# Design review: a nanobody against an Acidobacteriota OB-fold protein

The target was an OB-fold nucleic acid binding domain-containing protein from an Acidobacteriota bacterium. Its site comprised strands and adjoining loops, mixing acidic residues, glycines and hydrophobic side chains.

Target sequence: MTVATGPGLGGVLLLGLLAGAAPAAGHHAFSAEFDADRPLRLVGTVSRTEWINPHSWIHVDVEGEDGEVVTWAIECGAPNALMRRGLNKNSVPVGTELVIDGFGAKNGSNTANARDITFPDGSQFFVGSSGIGAPYERR

Starting nanobody (VHH), 117 residues: QVQLQESGGGLVQPGGSLRLSCAASGFTSSITVMRWYRQAPGEEREFVAFIYRILGITNYADSVKGRFTISRDNGKNTLYLQMNSLKPEDTAVYFCVARDSRGNLSWGQGTQVTVSS

Predicted complex (target, then binder):
Amino acid sequence: MTVATGPGLGGVLLLGLLAGAAPAAGHHAFSAEFDADRPLRLVGTVSRTEWINPHSWIHVDVEGEDGEVVTWAIECGAPNALMRRGLNKNSVPVGTELVIDGFGAKNGSNTANARDITFPDGSQFFVGSSGIGAPYERR
Amino acid sequence: QVQLQESGGGLVQPGGSLRLSCAASGFTSSITVMRWYRQAPGEEREFVAFIYRILGITNYADSVKGRFTISRDNGKNTLYLQMNSLKPEDTAVYFCVARDSRGNLSWGQGTQVTVSS
Repeated sequence: MTVATGPGLGGVLLLGLLAGAAPAAGHHAFSAEFDADRPLRLVGTVSRTEWINPHSWIHVDVEGEDGEVVTWAIECGAPNALMRRGLNKNSVPVGTELVIDGFGAKNGSNTANARDITFPDGSQFFVGSSGIGAPYERR
Repeated sequence: QVQLQESGGGLVQPGGSLRLSCAASGFTSSITVMRWYRQAPGEEREFVAFIYRILGITNYADSVKGRFTISRDNGKNTLYLQMNSLKPEDTAVYFCVARDSRGNLSWGQGTQVTVSS
């Protein structure tokens, strides 16, 4: 009656559920969740994509030294913005190897805000969001 | 459905070099990452290096950086490990591993490398 009911509850499932919630939107969305002083580069294999508003998401499996794979959720711009830049769901099928440049989350989760993605043929696309206060938005 | 076969192991003196090969066959188009592991007697298995098959981007254990180079051939399904400046502590069975796009692993049988004066 203890741990099993626990609520293993214990935060884990609850955190998972909360993590599944859409990120809060607004003018401060970038700095609320992501750290402009933590640029990062990820290399991974696409495992899933979500082409939804207000942000598209690319999920990548990042290879670790210990043989473990860590899945990262990568926030990108809205589907129509990406489409105007030449990307749609058929551009990024499962199994695609990508280099992703962007910014890490303040909370240390495996979530990043993407600036650019680079495909194996060397083509690179700006995939950043608009109106969130991100470093890649020129002002 | 991926089969892996290592070769190139052997006995070398300290400071010597050896090149390991791993030939992949079967449904090799699904392979996304290829790796080398090693295991010395009585020790846990140790990561050596990995490479993203298409991107060609590599990662190395600190203990082998600058001495070992992982690579693969273009258009073929052969993985290599060039081992230079070998030390006695590099003595181990070396395993080739392939991960497919669904996350499944395939392992080779291993090839023995012995570094001894």

Numbering is sequential along each chain and follows no antibody scheme. All structures and binding outcomes here came from computation, not experiment.

Initially, the binder's Val33, Arg35, Phe50 and Arg99 surrounded target Glu63, while CDR2 extended across target Val43, Glu97 and Pro120. Each step mutated the best design so far, called the template.

## Step 1: R99L

R99L was a large predicted regression from the template. In CDR3, Arg99 had formed a salt bridge with target Glu63, hydrogen-bonded to the Gly67 backbone and packed against Val69. Leucine can make neither polar interaction, which may explain why the variant could not be placed reliably.

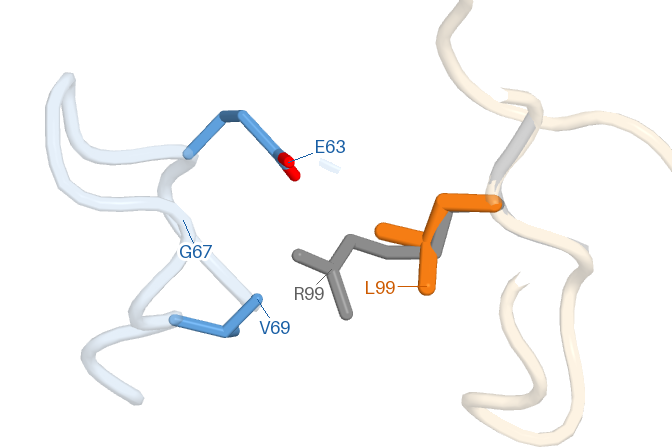
R99L overlaid on the earlier pose near target Glu63, Gly67 and Val69, with the old side chain gray, the new one orange and target residues blue. In every panel, a dashed line is a polar contact in that particular model; the description keeps to bonds found in a majority of the models.

## Step 2: R99Y

Modeling suggested that R99Y greatly loosened binding. Again, no dependable pose emerged. Tyrosine can donate a hydrogen bond, but apparently could not replace arginine's charge and flexible reach beside target Glu63.

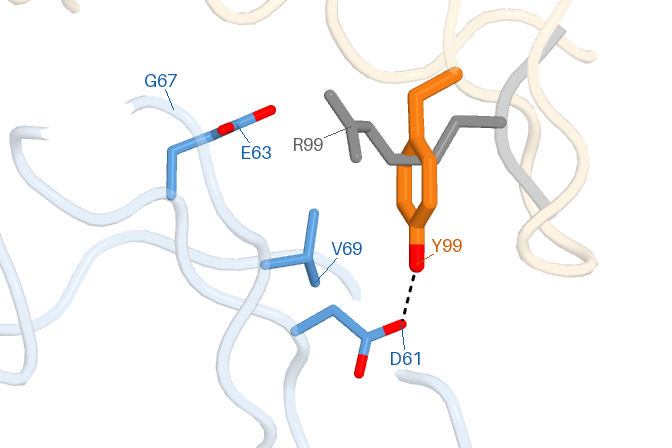
R99Y with target Asp61, Glu63, Gly67 and Val69.

## Step 3: I54V and N59Y

For I54V with N59Y, both in CDR2, the model reported improved binding, and the pair entered the template. Binder Val54 retained the backbone hydrogen bond to target Glu97 and the packing against Glu97 and Pro120. Binder position 59 went from grazing target Glu65 to grazing Val43. These contacts did not explain the gain, and neither mutation was isolated.

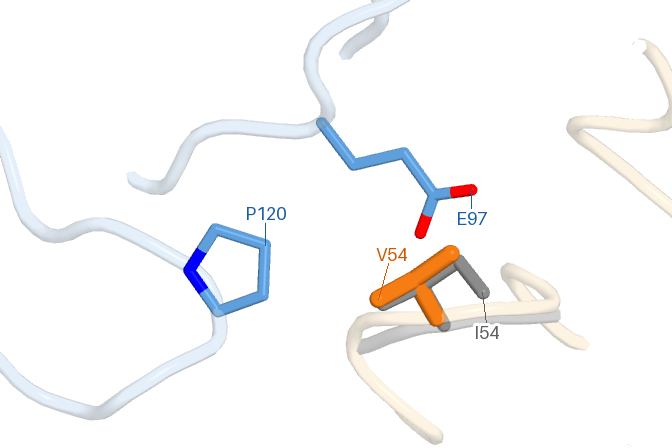
I54V with target Glu97 and Pro120.

## Step 4: S101D

S101D was expected to make binding weaker. Both residues at this CDR3 position only brushed target Val94 and Gly95. Added negative charge may have been unwelcome near an acidic site.

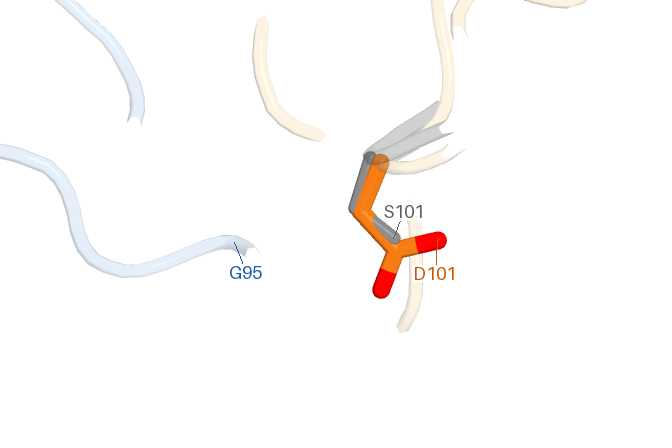
S101D with target Gly95.

## Step 5: T32Y and V54M

Taking on T32Y and V54M brought a large predicted loss of binding. In CDR1, Tyr32 kept contact with target Thr45 and added Gly95, while binder Met54 preserved valine's contacts. Elsewhere, binder Tyr52 and Arg53 gained contacts, but Arg99 lost its hydrogen bond to target Gly67, a loss that may have outweighed the additions.

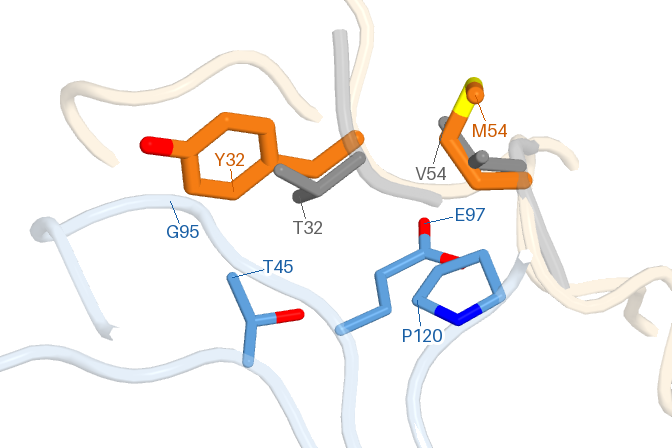
T32Y and V54M with target Thr45, Gly95, Glu97 and Pro120.

## Step 6: F50W and Y59M

With F50W and Y59M in place, modeled engagement was far worse than the template's. Binder Trp50 stayed against target Glu63 and added a hydrogen bond to the Gly64 backbone; binder Met59 lay against target Glu65. However, the binder's Arg35 traded its bonds to the target's Gly64 and Glu65 backbone for Gly67, and its Arg99 stopped packing against target Glu63. The pair may have disturbed both arginines.

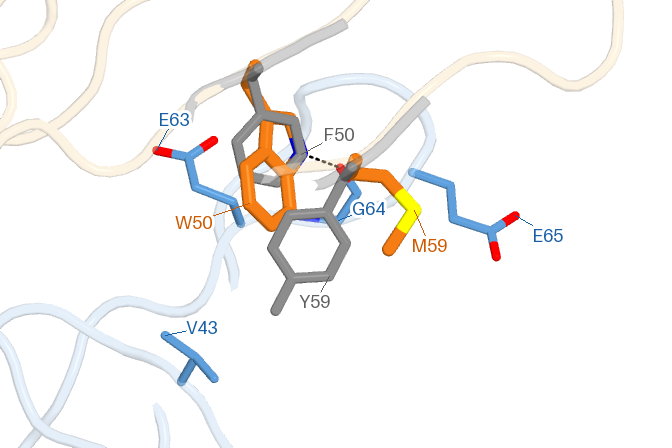
F50W and Y59M with target Val43, Glu63, Gly64 and Glu65.

## Step 7: F50S and R99K

F50S with R99K was a severe computed regression, leaving no trustworthy pose. Both original side chains had pressed against target Glu63. Lysine preserved the charge, but losing the aromatic ring, arginine's branched tip or both could have been responsible.

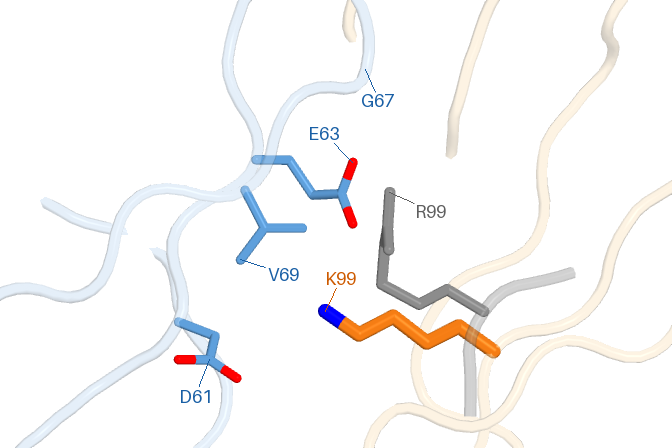
R99K with target Asp61, Glu63, Gly67 and Val69.

## Step 8: R53P

The modeled complex suggested that R53P loosened binding sharply. Both residues merely skimmed target Glu97, yet binder Arg99 lost its packing against target Glu63. Proline restricts the backbone and removes its amide hydrogen, so it may have strained CDR2.

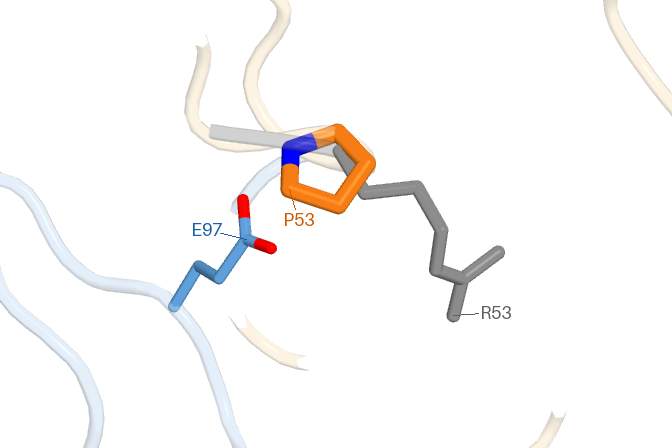
R53P with target Glu97.

## Step 9: V54I and I57T

The model indicated badly impaired binding for V54I with I57T. Both positions kept their contact partners. Binder Thr57 offered target Val43 less hydrophobic surface, a plausible cost, but its effect could not be separated from the reversion at 54.

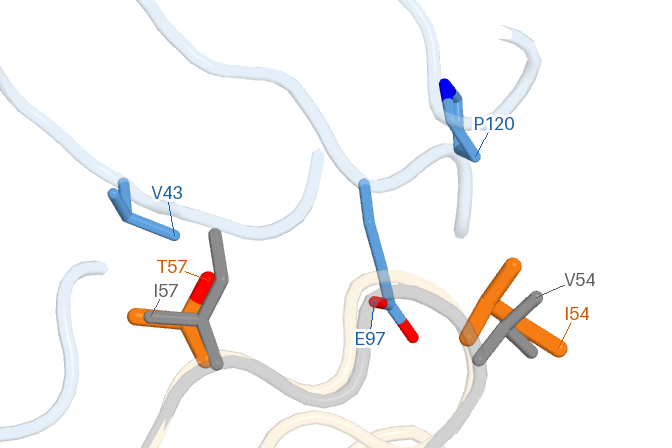
V54I and I57T with target Val43, Glu97 and Pro120, the old binder overlaid on the new pose.

## Step 10: V54M

There was reason to expect stronger binding from V54M alone, and it joined the template. Contacts with target Glu97 and Pro120 persisted; flexible methionine may simply have fitted them better. This implicated T32Y in the loss at step 5, at least alongside Met54.

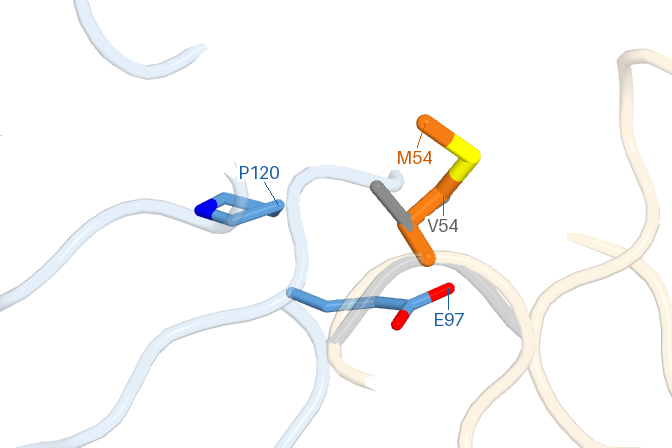
V54M with target Glu97 and Pro120, the old binder overlaid on the new pose.

## Step 11: L55Y

Adopting L55Y was predicted to cause a major loss of binding. In CDR2, Leu55 had nestled against target Glu97, Leu98, Val99 and Pro120, its backbone hydrogen-bonded to Glu97. The variant had no reliable placement, perhaps because tyrosine was too bulky for that patch.

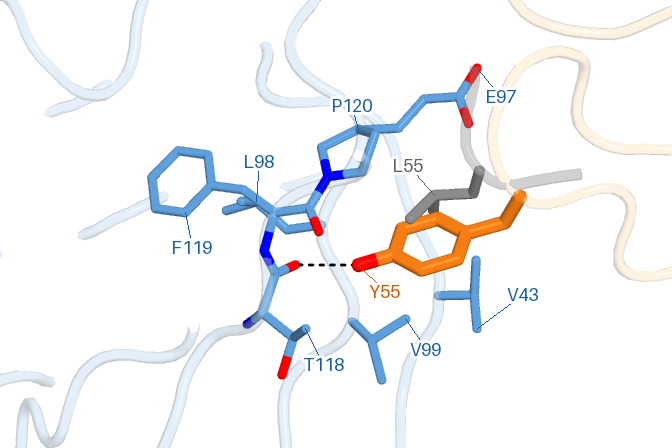
L55Y with target residues including Glu97, Leu98, Val99 and Pro120.

## Step 12: T32I

With T32I, the modeled binder engaged the target less well. The template's Thr32 by now packed against both target Thr45 and Gly95, whereas isoleucine kept only Thr45. Threonine's smaller, polar side chain seemed the better fit.

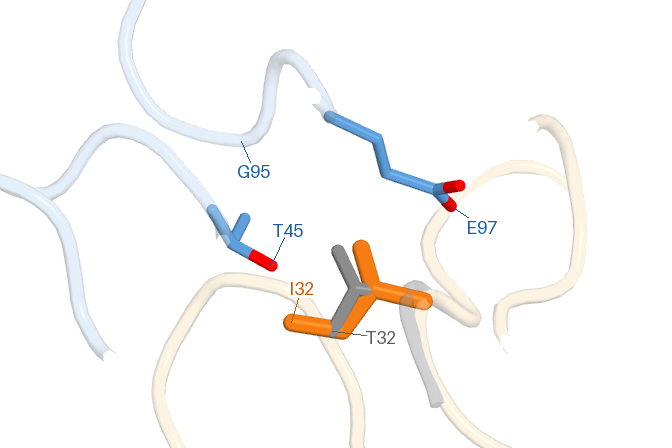
T32I with target Thr45, Gly95 and Glu97.

## Step 13: Y52E

Y52E was a steep predicted regression. In CDR2, Tyr52 had hydrogen-bonded to the target backbone at Val43 and Glu63 while covering Val43, Gly44 and Glu97. Replacing its ring with a negative charge among acidic residues probably explained the lack of a credible pose.

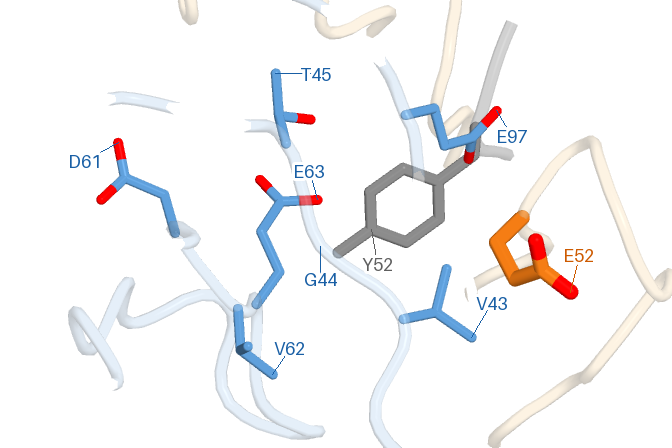
Y52E with target residues including Val43, Gly44, Glu63 and Glu97.

## Step 14: I31L

The modeled complex suggested that I31L left binding about the same, and it was not kept. Both residues at this CDR1 position made only glancing contact with target Glu97. A new hydrogen bond from the binder's Arg53 backbone to that glutamate brought no evident benefit.

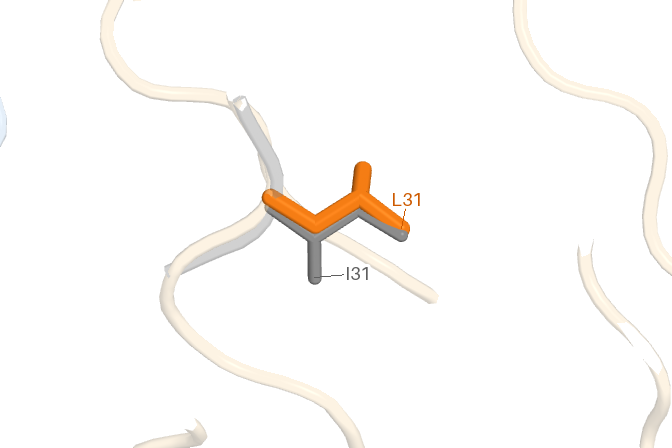
I31L, with no target residue close enough to draw.

## Step 15: R99H and S101L

For R99H with S101L, the model returned heavily impaired binding. Binder His99 packed against and hydrogen-bonded to target Glu63, but the salt bridge and the Gly67 and Val69 contacts disappeared. Binder Leu101 gained packing against target Gly95. Earlier steps made arginine's removal the likelier cause, though it was not isolated here.

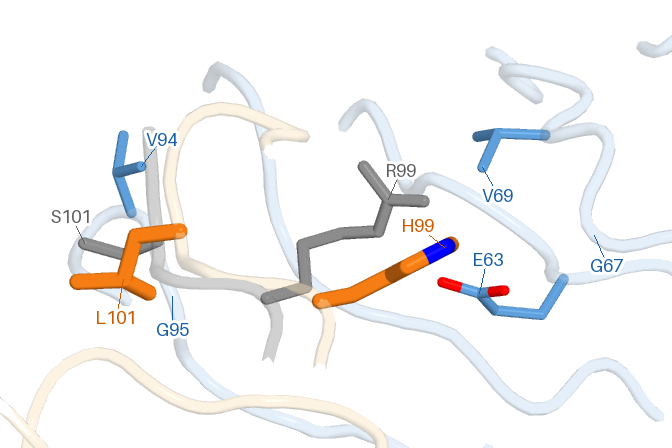
R99H and S101L with target Glu63, Gly67, Val69, Val94 and Gly95.

## Step 16: V33L

V33L was expected to make binding much weaker. In CDR1, Leu33 still met target Glu63, but binder Thr32 lost its packing against target Thr45, and binder Tyr52 lost its bond to the Glu63 backbone. The extra bulk may have displaced these neighbors.

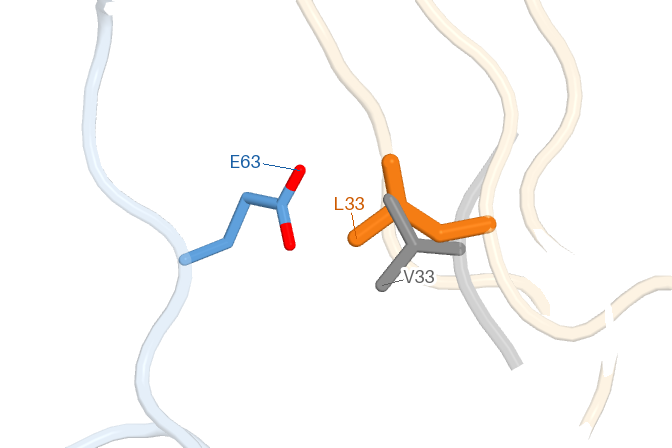
V33L with target Glu63.

## Step 17: T32S and M54L

Taking on T32S and M54L meant a predicted loss of binding. Binder Ser32 only grazed target Thr45 and Glu97, giving up threonine's packing, while binder Leu54 kept methionine's contacts. The missing methyl group at 32 was a possible cause, but leucine could also have contributed.

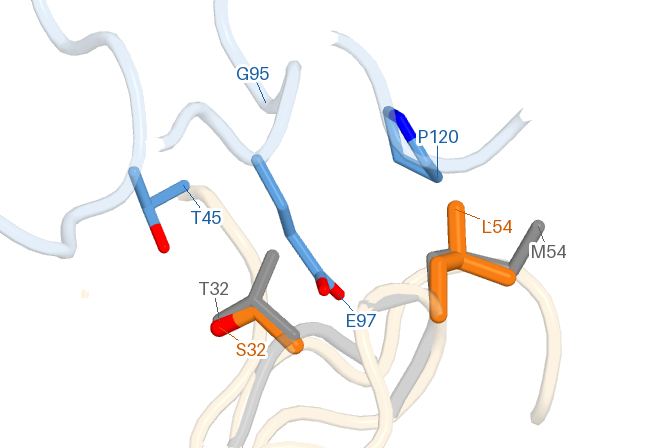
T32S and M54L with target Thr45, Gly95, Glu97 and Pro120.

## Step 18: V33L and R99K

With V33L and R99K in place, computed engagement was far poorer. Binder Lys99 kept the salt bridge to target Glu63 but none of arginine's other contacts. Binder Leu33 still touched that glutamate, and binder Tyr52 again lost its bond to the Glu63 backbone. Because V33L alone had been damaging, lysine's share remained unclear.

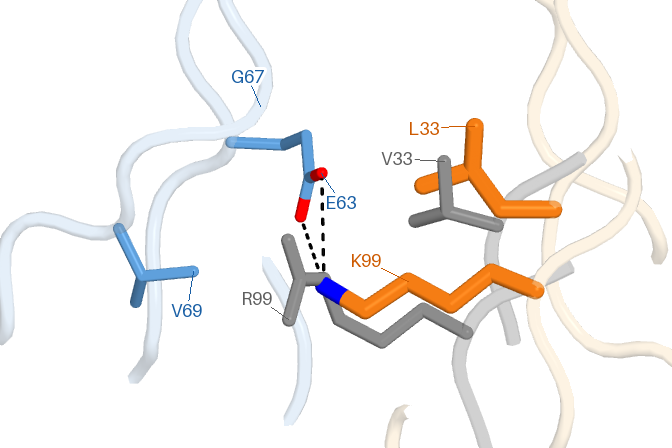
V33L and R99K with target Glu63, Gly67 and Val69.

## The final design

The best design came from step 10 and was predicted to bind far better than the start. It carried I54M, reached through valine, and N59Y, and its interface was modeled with confidence.

Final sequence: QVQLQESGGGLVQPGGSLRLSCAASGFTSSITVMRWYRQAPGEEREFVAFIYRMLGITYYADSVKGRFTISRDNGKNTLYLQMNSLKPEDTAVYFCVARDSRGNLSWGQGTQVTVSS

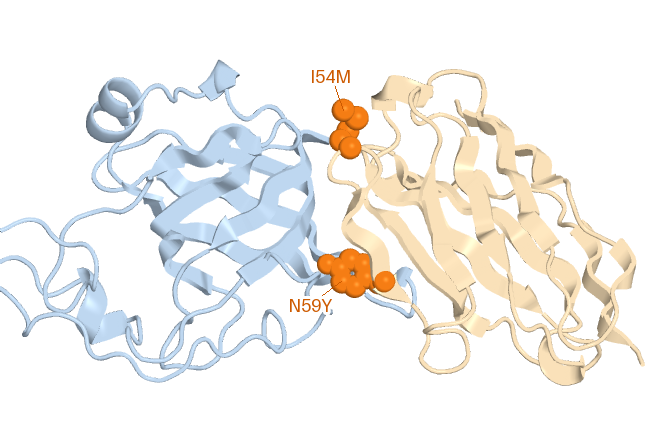
The final complex, with the target pale blue, the binder pale orange and the changed side chains, Met54 and Tyr59, as orange spheres.

## What this target wants

The predictions favored arginines at binder positions 35 and 99, each pairing with target Glu63 while hydrogen-bonding to nearby target backbone. Every variant lacking Arg99 fared far worse; Arg35 was never mutated, so its case rested on contacts alone. The binder's compact Val33 and aromatic Phe50 completed that cluster, with Thr32 against target Thr45 and Gly95.

In CDR2, the predictions favored Tyr52 for its ring and hydrogen bonds, and hydrophobic Met54, Leu55 and Ile57 across target Val43, Glu97 to Val99, and Pro120. Methionine outperformed valine at 54, whereas the separate value of Tyr59 remained unknown.

They argued against extra bulk at binder positions 32, 33 and 55, proline at 53, and negative charge at 52 or 101. Above all, they favored preserving the network around target Glu63 over adding contacts at its expense.